Our target was a DUF1330 domain-containing protein from Rhodobacterales. The site on it combined a helical stretch, several strands and their neighbouring loops, and the binder was a 123-residue nanobody.

Target sequence: MAYVYVNLVLEDPETMAAYREKAGAALQKHGAKPLVSTPQQTVIEGTRDETGIGVILQFPDVEAAKAWIEDPELQETHALRRAAGQSAITLLA

Starting nanobody: EVQLLESGGGEVQPGGSLRLSCAASGFTFSNVLMSWYRQAPGKQREWVSTIDWGGRTFYAESVKGRFTISRDNAKNTLYLQMSSLRAEDTAVYYCAKEDPYGPEWFVKGEIYWGQGTLVTVKP

Co-folded model of the target and the binder:
């Protein structure tokens, strides 16, 4: 199992809605599923860059996560996510 | 059951003002994105404004500077203060809520709609 942490500072709610309509199929193509989504994150220790929507995604393995982000057929879908806000995605492997 | 009840629509002269309200029930209001959409006769429904759970506000370019979205979490009520109204603002205005939580929110946005309130700006 590989886990991916998404931090997305929302800037364009209409574009975010468009991304969300496509995001499920994009993840399913690579065997992934969301484990946690939250509109609000709380820093418990230390300091961090600005936080927004927080998501934990589960992939079968590291290769599936990399295939998902690099999939030529998904680049328009990923562009919607990046246009919706400041998206930072971290692979926890 | 999610319920969204809009009110405050009516007729107004160009340059006038109206305040729309949306009474919400059936969910934890303070934890959701709330939005206004509008639909002019013969046109597709279009996004107007959003307020997030932390009170950040977002506006369509066509209404920026004229409309103000706000929320009262104690009263479970969403507001849209409209000013400097123009004929092109004539539409049915809808209160909308997006699914508040859970693993699927990020990948499966469901939007719940009210019945709408008509705003008519006279020519």
């Amino acid at each position: 199992m590989a886990y991916v942490y998404v931090n997305l500072v929302l800037e364009d709610p209409e574009t975010m809605a468009a991304y969300r309509e496509k995001a499920g199929a994009a993840l399913q193509k690579h065997g992934a599923k969301p484990l946690v989504s939250t509109p609000q994150q709380t820093v418990i220790e230390g300091t961090r860059d600005e936080t927004g929507i927080g998501v934990i995604l589960q992939f079968p393995d590291v290769e599936a996560a990399k295939a998902w982000i690099e999939d030529p057929e998904l680049q328009e879908t990923h562009a919607l996510r990046r246009a919706a806000g400041q998206s930072a995605i971290t692979l926890l492997a | 059951e999610v319920q969204l009840l809009e009110s405050g629509g009516g007729e107004v002269q160009p340059g006038g003002s109206l305040r729309l309200s949306c009474a919400a029930s059936g969910f934890t209001f303070s934890n959701v994105l709330m939005s206004w959409y509008r639909q002019a006769p013969g046109k597709q429904r279009e996004w107007v404004s959003t307020i997030d759970w932390g009170g950040r506000t977002f506006y369509a370019e066509s209404v920026k500077g004229r409309f103000t979205i706000s929320r009262d979490n104690a009263k479970n009520t969403l507001y849209l203060q409209m000013s400097s109204l123009r004929a092109e603002d004539t539409a049915v205005y809808y209160c909308a809520k997006e699914d508040p939580y859970g693993p699927e929110w990020f990948v499966k946005g469901e939007i719940y709609w009210g019945q709408g309130t008509l705003v008519t700006v006279k020519p």

Residues are numbered sequentially along each chain, not by an antibody scheme. At the outset, the nanobody's CDR3 loop lay across the target's helical Met16, Tyr19 and Arg20 and its strand residues Ser37, Ile53 and Val55. CDR2 and framework Trp47 met the target around Pro13. Every structure and outcome that follows was computed from a predicted interface, and none was measured.

## Design 1: Gly109

With alanine in place of Gly109 in CDR3, predicted binding was enhanced. Glycine had only grazed the target's Arg20, whereas alanine rested against Ala17, Arg20 and Glu21, suggesting that its methyl group filled a gap beside the helix. Hydrogen bonds also rearranged around the target's Ser37 to Gln40. This became the running best.

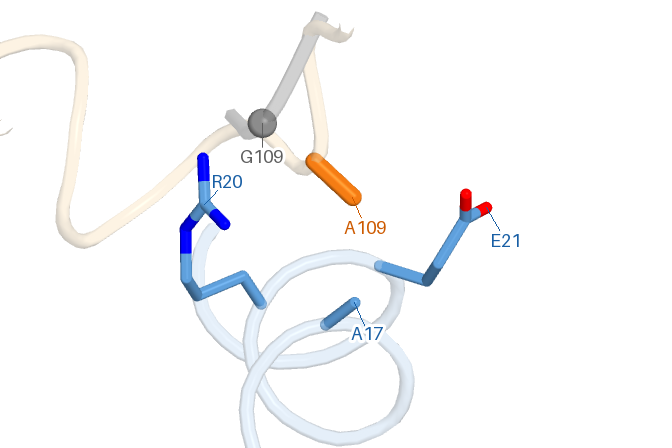
Alanine (orange) in place of Gly109 (gray), with target Ala17, Arg20 and Glu21 (blue). Throughout, dashed lines are the polar contacts of just the one model drawn; the text counts only contacts that most of the models share.

## Design 2: Trp105

Introducing phenylalanine in place of Trp105 in CDR3 lowered predicted affinity. Tryptophan had spanned the target's Met16, Arg20, Ser37 and Ile53, and phenylalanine kept only Arg20. The smaller ring probably could not bridge helix and strands.

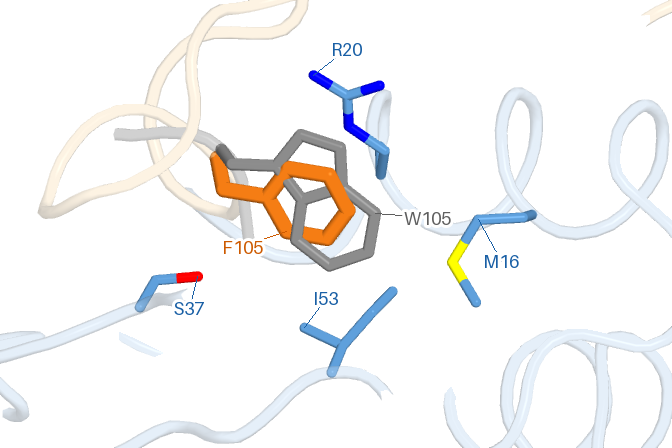
Phenylalanine in place of Trp105, with target Met16, Arg20, Ser37 and Ile53.

## Design 3: Thr50

Modelled affinity with phenylalanine in place of Thr50 in CDR2 stood below that of the running best. The ring kept threonine's contact with the target's Pro13 and added Leu10, but the binder's Phe58 lost its hold on that proline, perhaps through crowding.

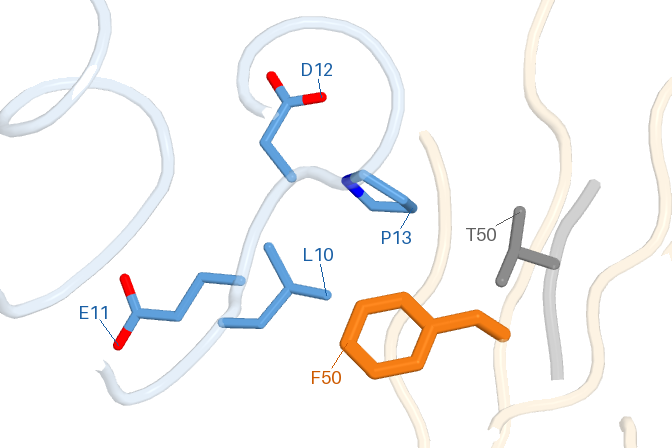
Phenylalanine in place of Thr50, with target Leu10 and Pro13.

## Design 4: Pro100, Trp105 and Phe106

Asparagine in place of Pro100, with tyrosines in place of Trp105 and Phe106, all in CDR3, made predicted binding much weaker. Position 100 let go of the target's Ser37 and Pro39, and position 105 of Met16 and Ser37. Tyr106 gained hydrogen bonds to the target's Tyr19 and Ser37. Lost packing may have outweighed these, though no single change could be blamed.

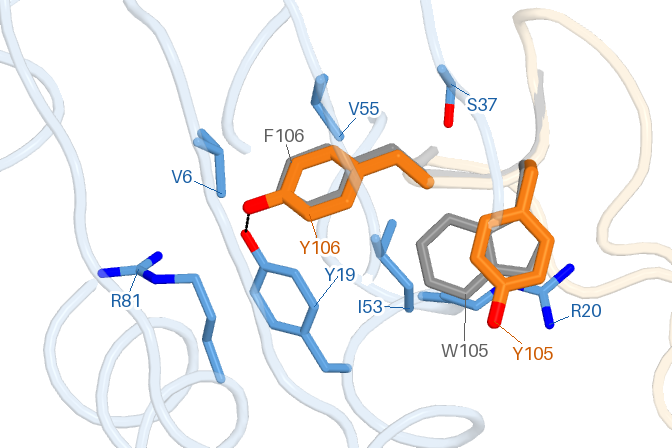
Tyrosines in place of Trp105 and Phe106, with target Tyr19, Arg20 and Ser37.

## Design 5: Lys108

The binder next took tryptophan in place of Lys108 in CDR3, and its computed affinity fell sharply. Lysine's backbone had hydrogen-bonded to the target's Arg20. The variant could not be placed reliably on the target, leaving the cause uncertain.

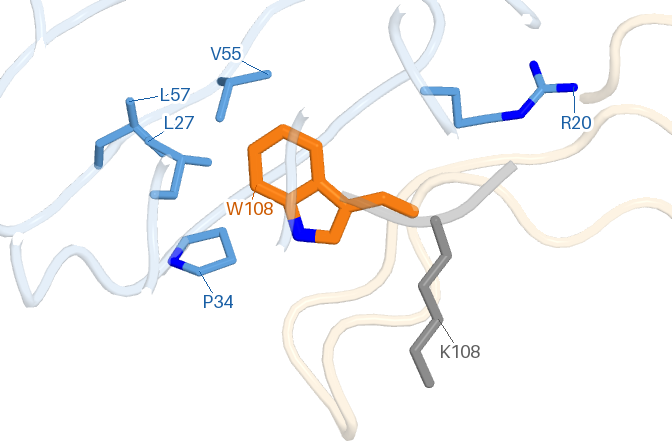
Tryptophan in place of Lys108, with target Arg20, Leu27 and Pro34.

## Design 6: Leu33, Arg56 and Val107

With tyrosine in place of Leu33, histidine in place of Arg56 and isoleucine in place of Val107, one in each CDR, predicted binding was reduced. Tyr33 still touched the target's Leu10, and Ile107 added the target's Ala23. However, His56 lacked arginine's hydrogen bond to the Leu10 backbone, and the binder's Glu98 lost its salt bridge to the target's Arg20. Those polar losses may have been the cost.

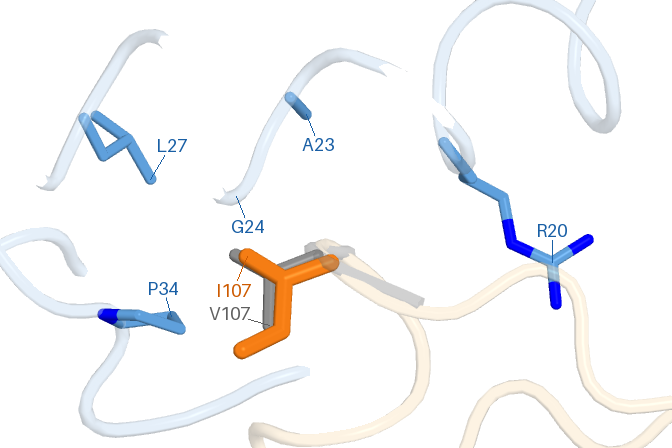
Isoleucine in place of Val107, with target Ala23, Gly24 and Pro34.

## Design 7: Val107

Introducing arginine in place of Val107 greatly lowered expected affinity, and no dependable binding arrangement emerged. Valine had nestled against the target's Gly24 and Pro34, a nonpolar patch that probably had little room for a long, charged side chain.

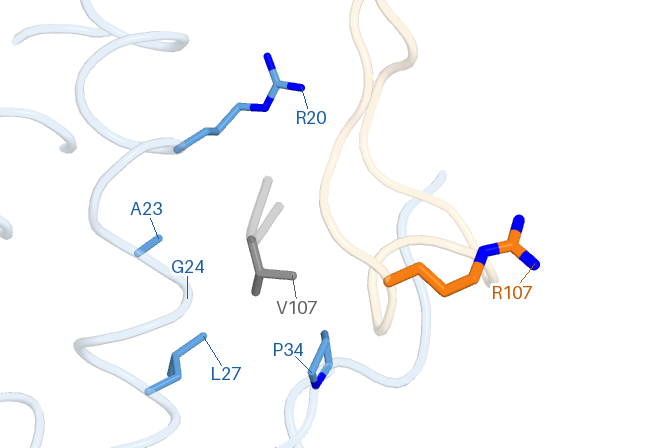
Arginine in place of Val107, overlaid on the earlier pose, with target Gly24 and Pro34.

## Design 8: Phe106

Predicted affinity with leucine in place of Phe106 stood below that of the running best. Phenylalanine had reached the target's Met16, Tyr19, Leu27, Val55 and Leu57, while leucine reached only Val55. It apparently left this hydrophobic pocket underfilled.

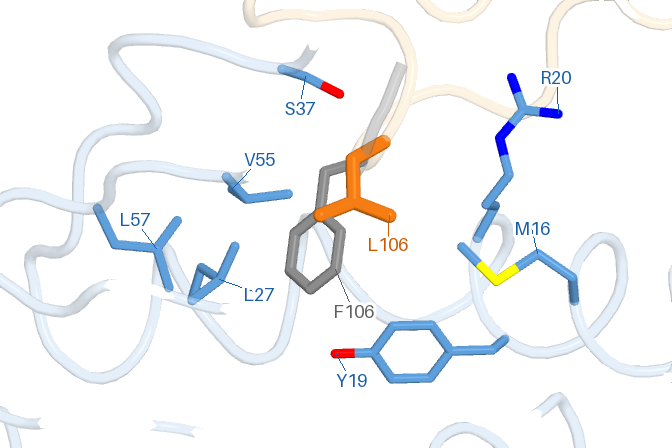
Leucine in place of Phe106, with target Met16, Tyr19 and Val55.

## Design 9: Thr50 again

Leucine in place of Thr50 made modelled binding much weaker. Both residues touched the target's Pro13, but elsewhere the binder's Trp53 left the target's Ile53, and hydrogen bonds to target Ser37 and Gln40 disappeared. Extra bulk here may have disturbed how the nanobody sat.

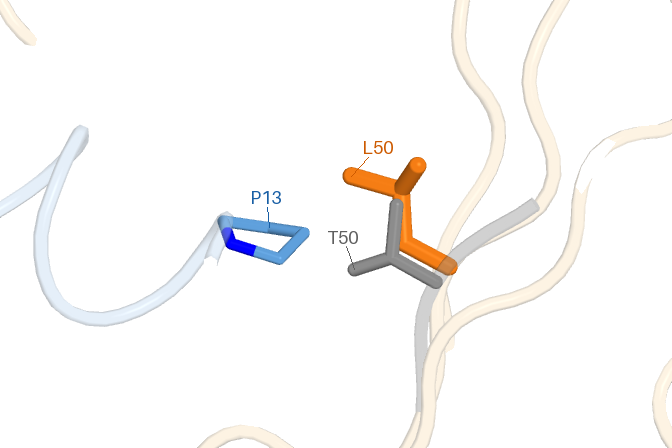
Leucine in place of Thr50, with target Pro13.

## Design 10: Gly102

The binder received leucine in place of Gly102 in CDR3, and its predicted affinity fell steeply. Glycine had formed a backbone-to-backbone hydrogen bond with the target's Ser37. A bulky hydrophobic group may have suited that spot poorly, but the model of this complex was too uncertain to tell.

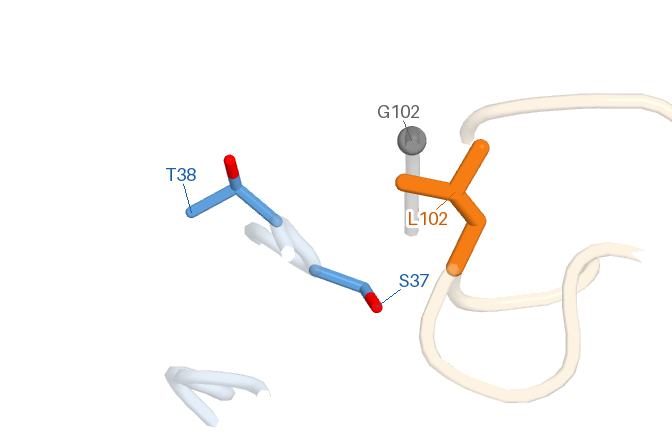
Leucine in place of Gly102, overlaid on the earlier pose, with target Ser37 and Thr38.

## Design 11: Tyr101

With tryptophan in place of Tyr101 in CDR3, computed binding was greatly reduced. Tyrosine had lain along the target's Thr38, Pro39 and Gln40, hydrogen-bonding to the last. Tryptophan kept Pro39 and bonded to Ser37 through its backbone, but the binder's Gly102 and Trp105 lost their backbone hydrogen bonds. The larger ring seemed to distort the loop.

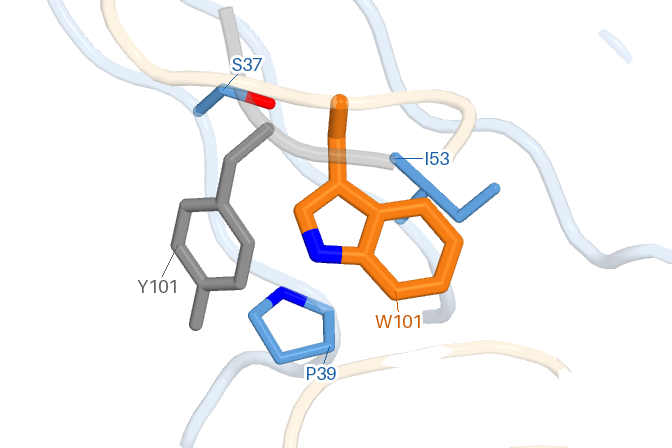
Tryptophan in place of Tyr101, the old binder overlaid on the new pose, with target Ser37 and Pro39.

## Design 12: Phe58

Introducing glutamate in place of Phe58 in CDR2 lowered predicted affinity. The ring had covered the target's Glu11 and Pro13, whereas glutamate brought a negative charge close to Glu11, probably repelling it. The binder's Trp47 and Thr50 also left Pro13, although its Tyr37 found new hydrogen bonds nearby.

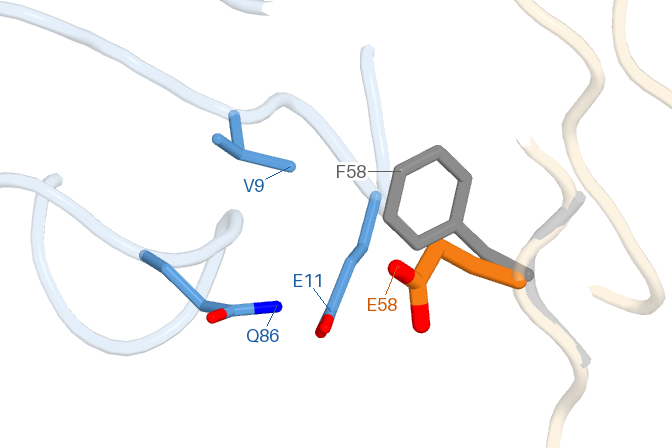
Glutamate in place of Phe58, the old binder overlaid on the new pose, with target Val9 and Glu11.

## Design 13: Pro103

Expected affinity with glycine in place of Pro103 in CDR3 stood far below that of the running best. Proline had leaned on the target's Pro34 and Leu35, and the variant found no convincing placement. Glycine plausibly removed both that packing and the loop's stiffness.

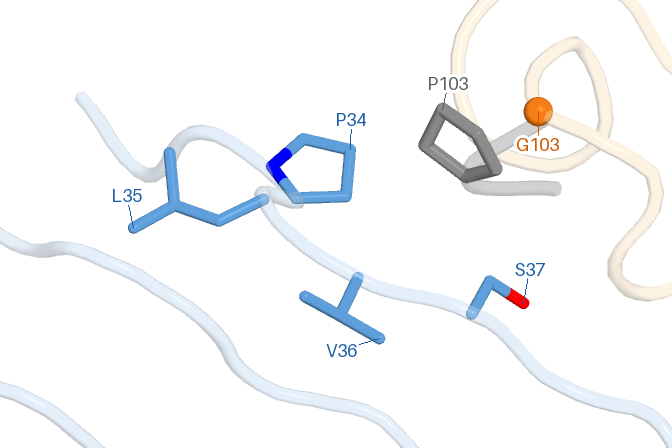
Glycine in place of Pro103, with target Pro34 and Leu35.

## Design 14: Pro100

Leucine in place of Pro100 made predicted binding weaker. Both residues touched the target's Pro39 and bonded through their backbone to Ser37, so the contacts did not explain the result. Proline's rigidity may have mattered.

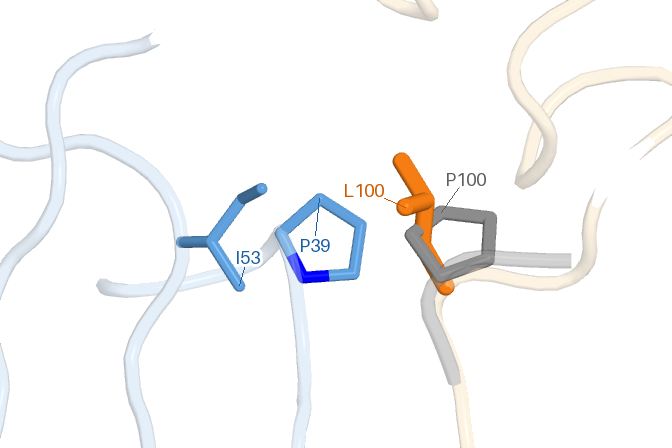
Leucine in place of Pro100, with target Pro39 and Ile53.

## Design 15: Asn31, Gly102 and Phe106

The binder took leucine in place of Asn31 in CDR1, aspartate in place of Gly102 and tryptophan in place of Phe106, and its predicted affinity rose. Position 31 still only brushed the target's Gln40, and Asp102 gave up glycine's hydrogen bond. Within the target's pocket, Trp106 kept Met16, Tyr19 and Val55, traded Leu27 and Leu57 for Leu8 and Ile53, and hydrogen-bonded to Ser37.

An indole offers both a broad nonpolar face and a hydrogen-bond donor, which may have suited this pocket, but none of these changes was tested alone. All three joined Ala109 in the running best.

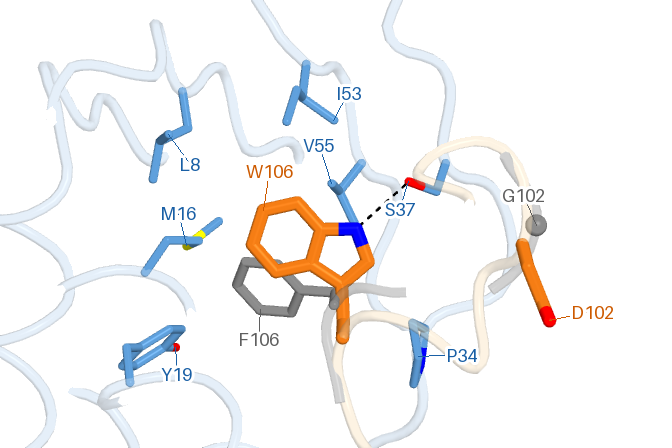
Tryptophan in place of Phe106 and aspartate in place of Gly102, with target Leu8, Tyr19, Ser37 and Ile53.

## Design 16: Phe58, Glu98 and Ala109

With leucine in place of Phe58, glutamine in place of Glu98 and histidine in place of Ala109, modelled binding was severely reduced. The original residues had respectively covered the target's Glu11 and Pro13, paired with its Arg20 and touched its Glu21. Neutral glutamine cannot form a salt bridge, but with three changes and no trustworthy structure, the cause stayed open.

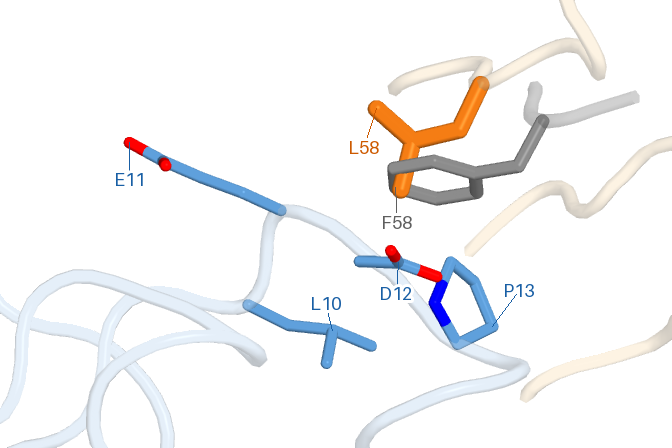
Leucine in place of Phe58, with target Glu11 and Pro13.

## Design 17: Glu98

Introducing tyrosine in place of Glu98 in CDR3 sharply lowered predicted affinity. The salt bridge to the target's Arg20 gave way to packing against Met16 and Arg20, and the nanobody shifted. An aromatic ring appeared a poor substitute for a complementary charge.

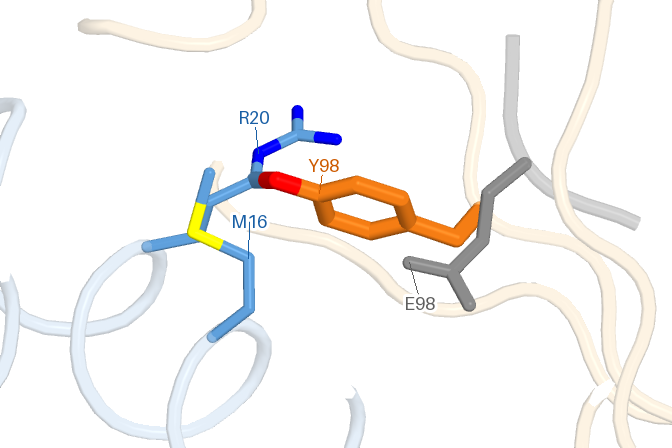
Tyrosine in place of Glu98, with target Met16 and Arg20.

## Design 18: Tyr101 again

Computed affinity with serine in place of Tyr101 stood above that of the running best. Serine only skimmed the target's Ser37, Thr38 and Pro39 and lost tyrosine's hydrogen bond to Gln40, yet the binder's Pro100 now reached the target's Ile53. A small side chain may have let the loop settle more closely. This change was carried forward.

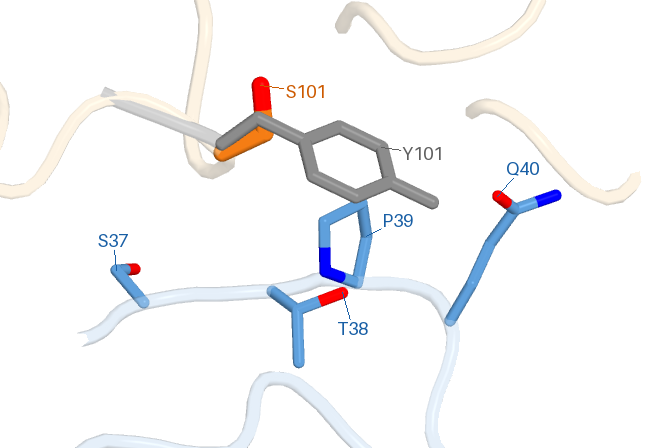
Serine in place of Tyr101, with target Ser37, Thr38, Pro39 and Gln40.

## Design 19: Arg56

Lysine in place of Arg56 in CDR2 left predicted binding about the same. Both side chains donated a hydrogen bond to the backbone of the target's Leu10, probably serving the same role. The running best kept arginine.

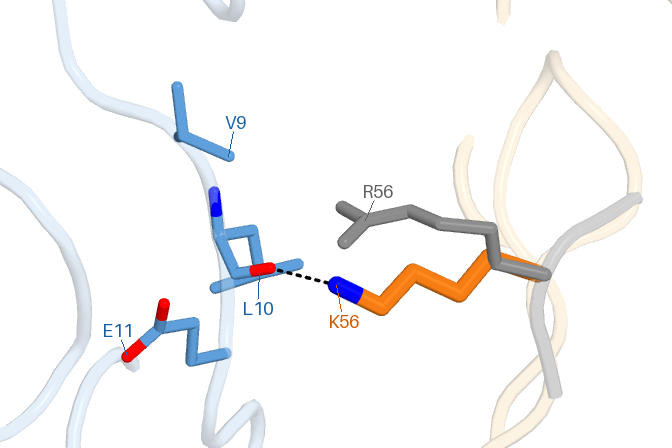
Lysine in place of Arg56, with target Val9, Leu10 and Glu11.

## What the target asked of a binder

The best overall was design 18, predicted to bind far better than the starting nanobody. It carried Leu31, Ser101, Asp102, Trp106 and Ala109.

Final sequence: EVQLLESGGGEVQPGGSLRLSCAASGFTFSLVLMSWYRQAPGKQREWVSTIDWGGRTFYAESVKGRFTISRDNAKNTLYLQMSSLRAEDTAVYYCAKEDPSDPEWWVKAEIYWGQGTLVTVKP

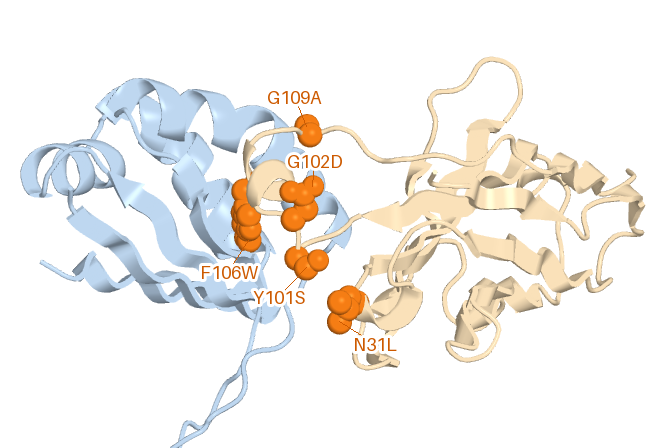
The final complex, target pale blue and binder pale orange, with side chains that differ from the start as orange spheres.

CDR3 carried most of the interface. The predictions favored large aromatics at binder positions 105 and 106, against the target's hydrophobic surface around Met16 and Ile53, and glutamate at 98, opposite the target's Arg20. Around these, they favored prolines at 100 and 103, lysine at 108, and compact side chains: serine at 101, valine at 107 and alanine at 109. In CDR2 they preferred a small threonine at 50 and phenylalanine at 58 beside the target's Pro13, with a long hydrogen-bond donor, arginine or lysine, at 56.

The predictions argued against shrinking the aromatics, replacing the prolines or losing the charge at 98. They also disfavored extra bulk at 50, tryptophan at 101 or 108, leucine at 102, arginine at 107, and a negative charge at 58 facing the target's Glu11.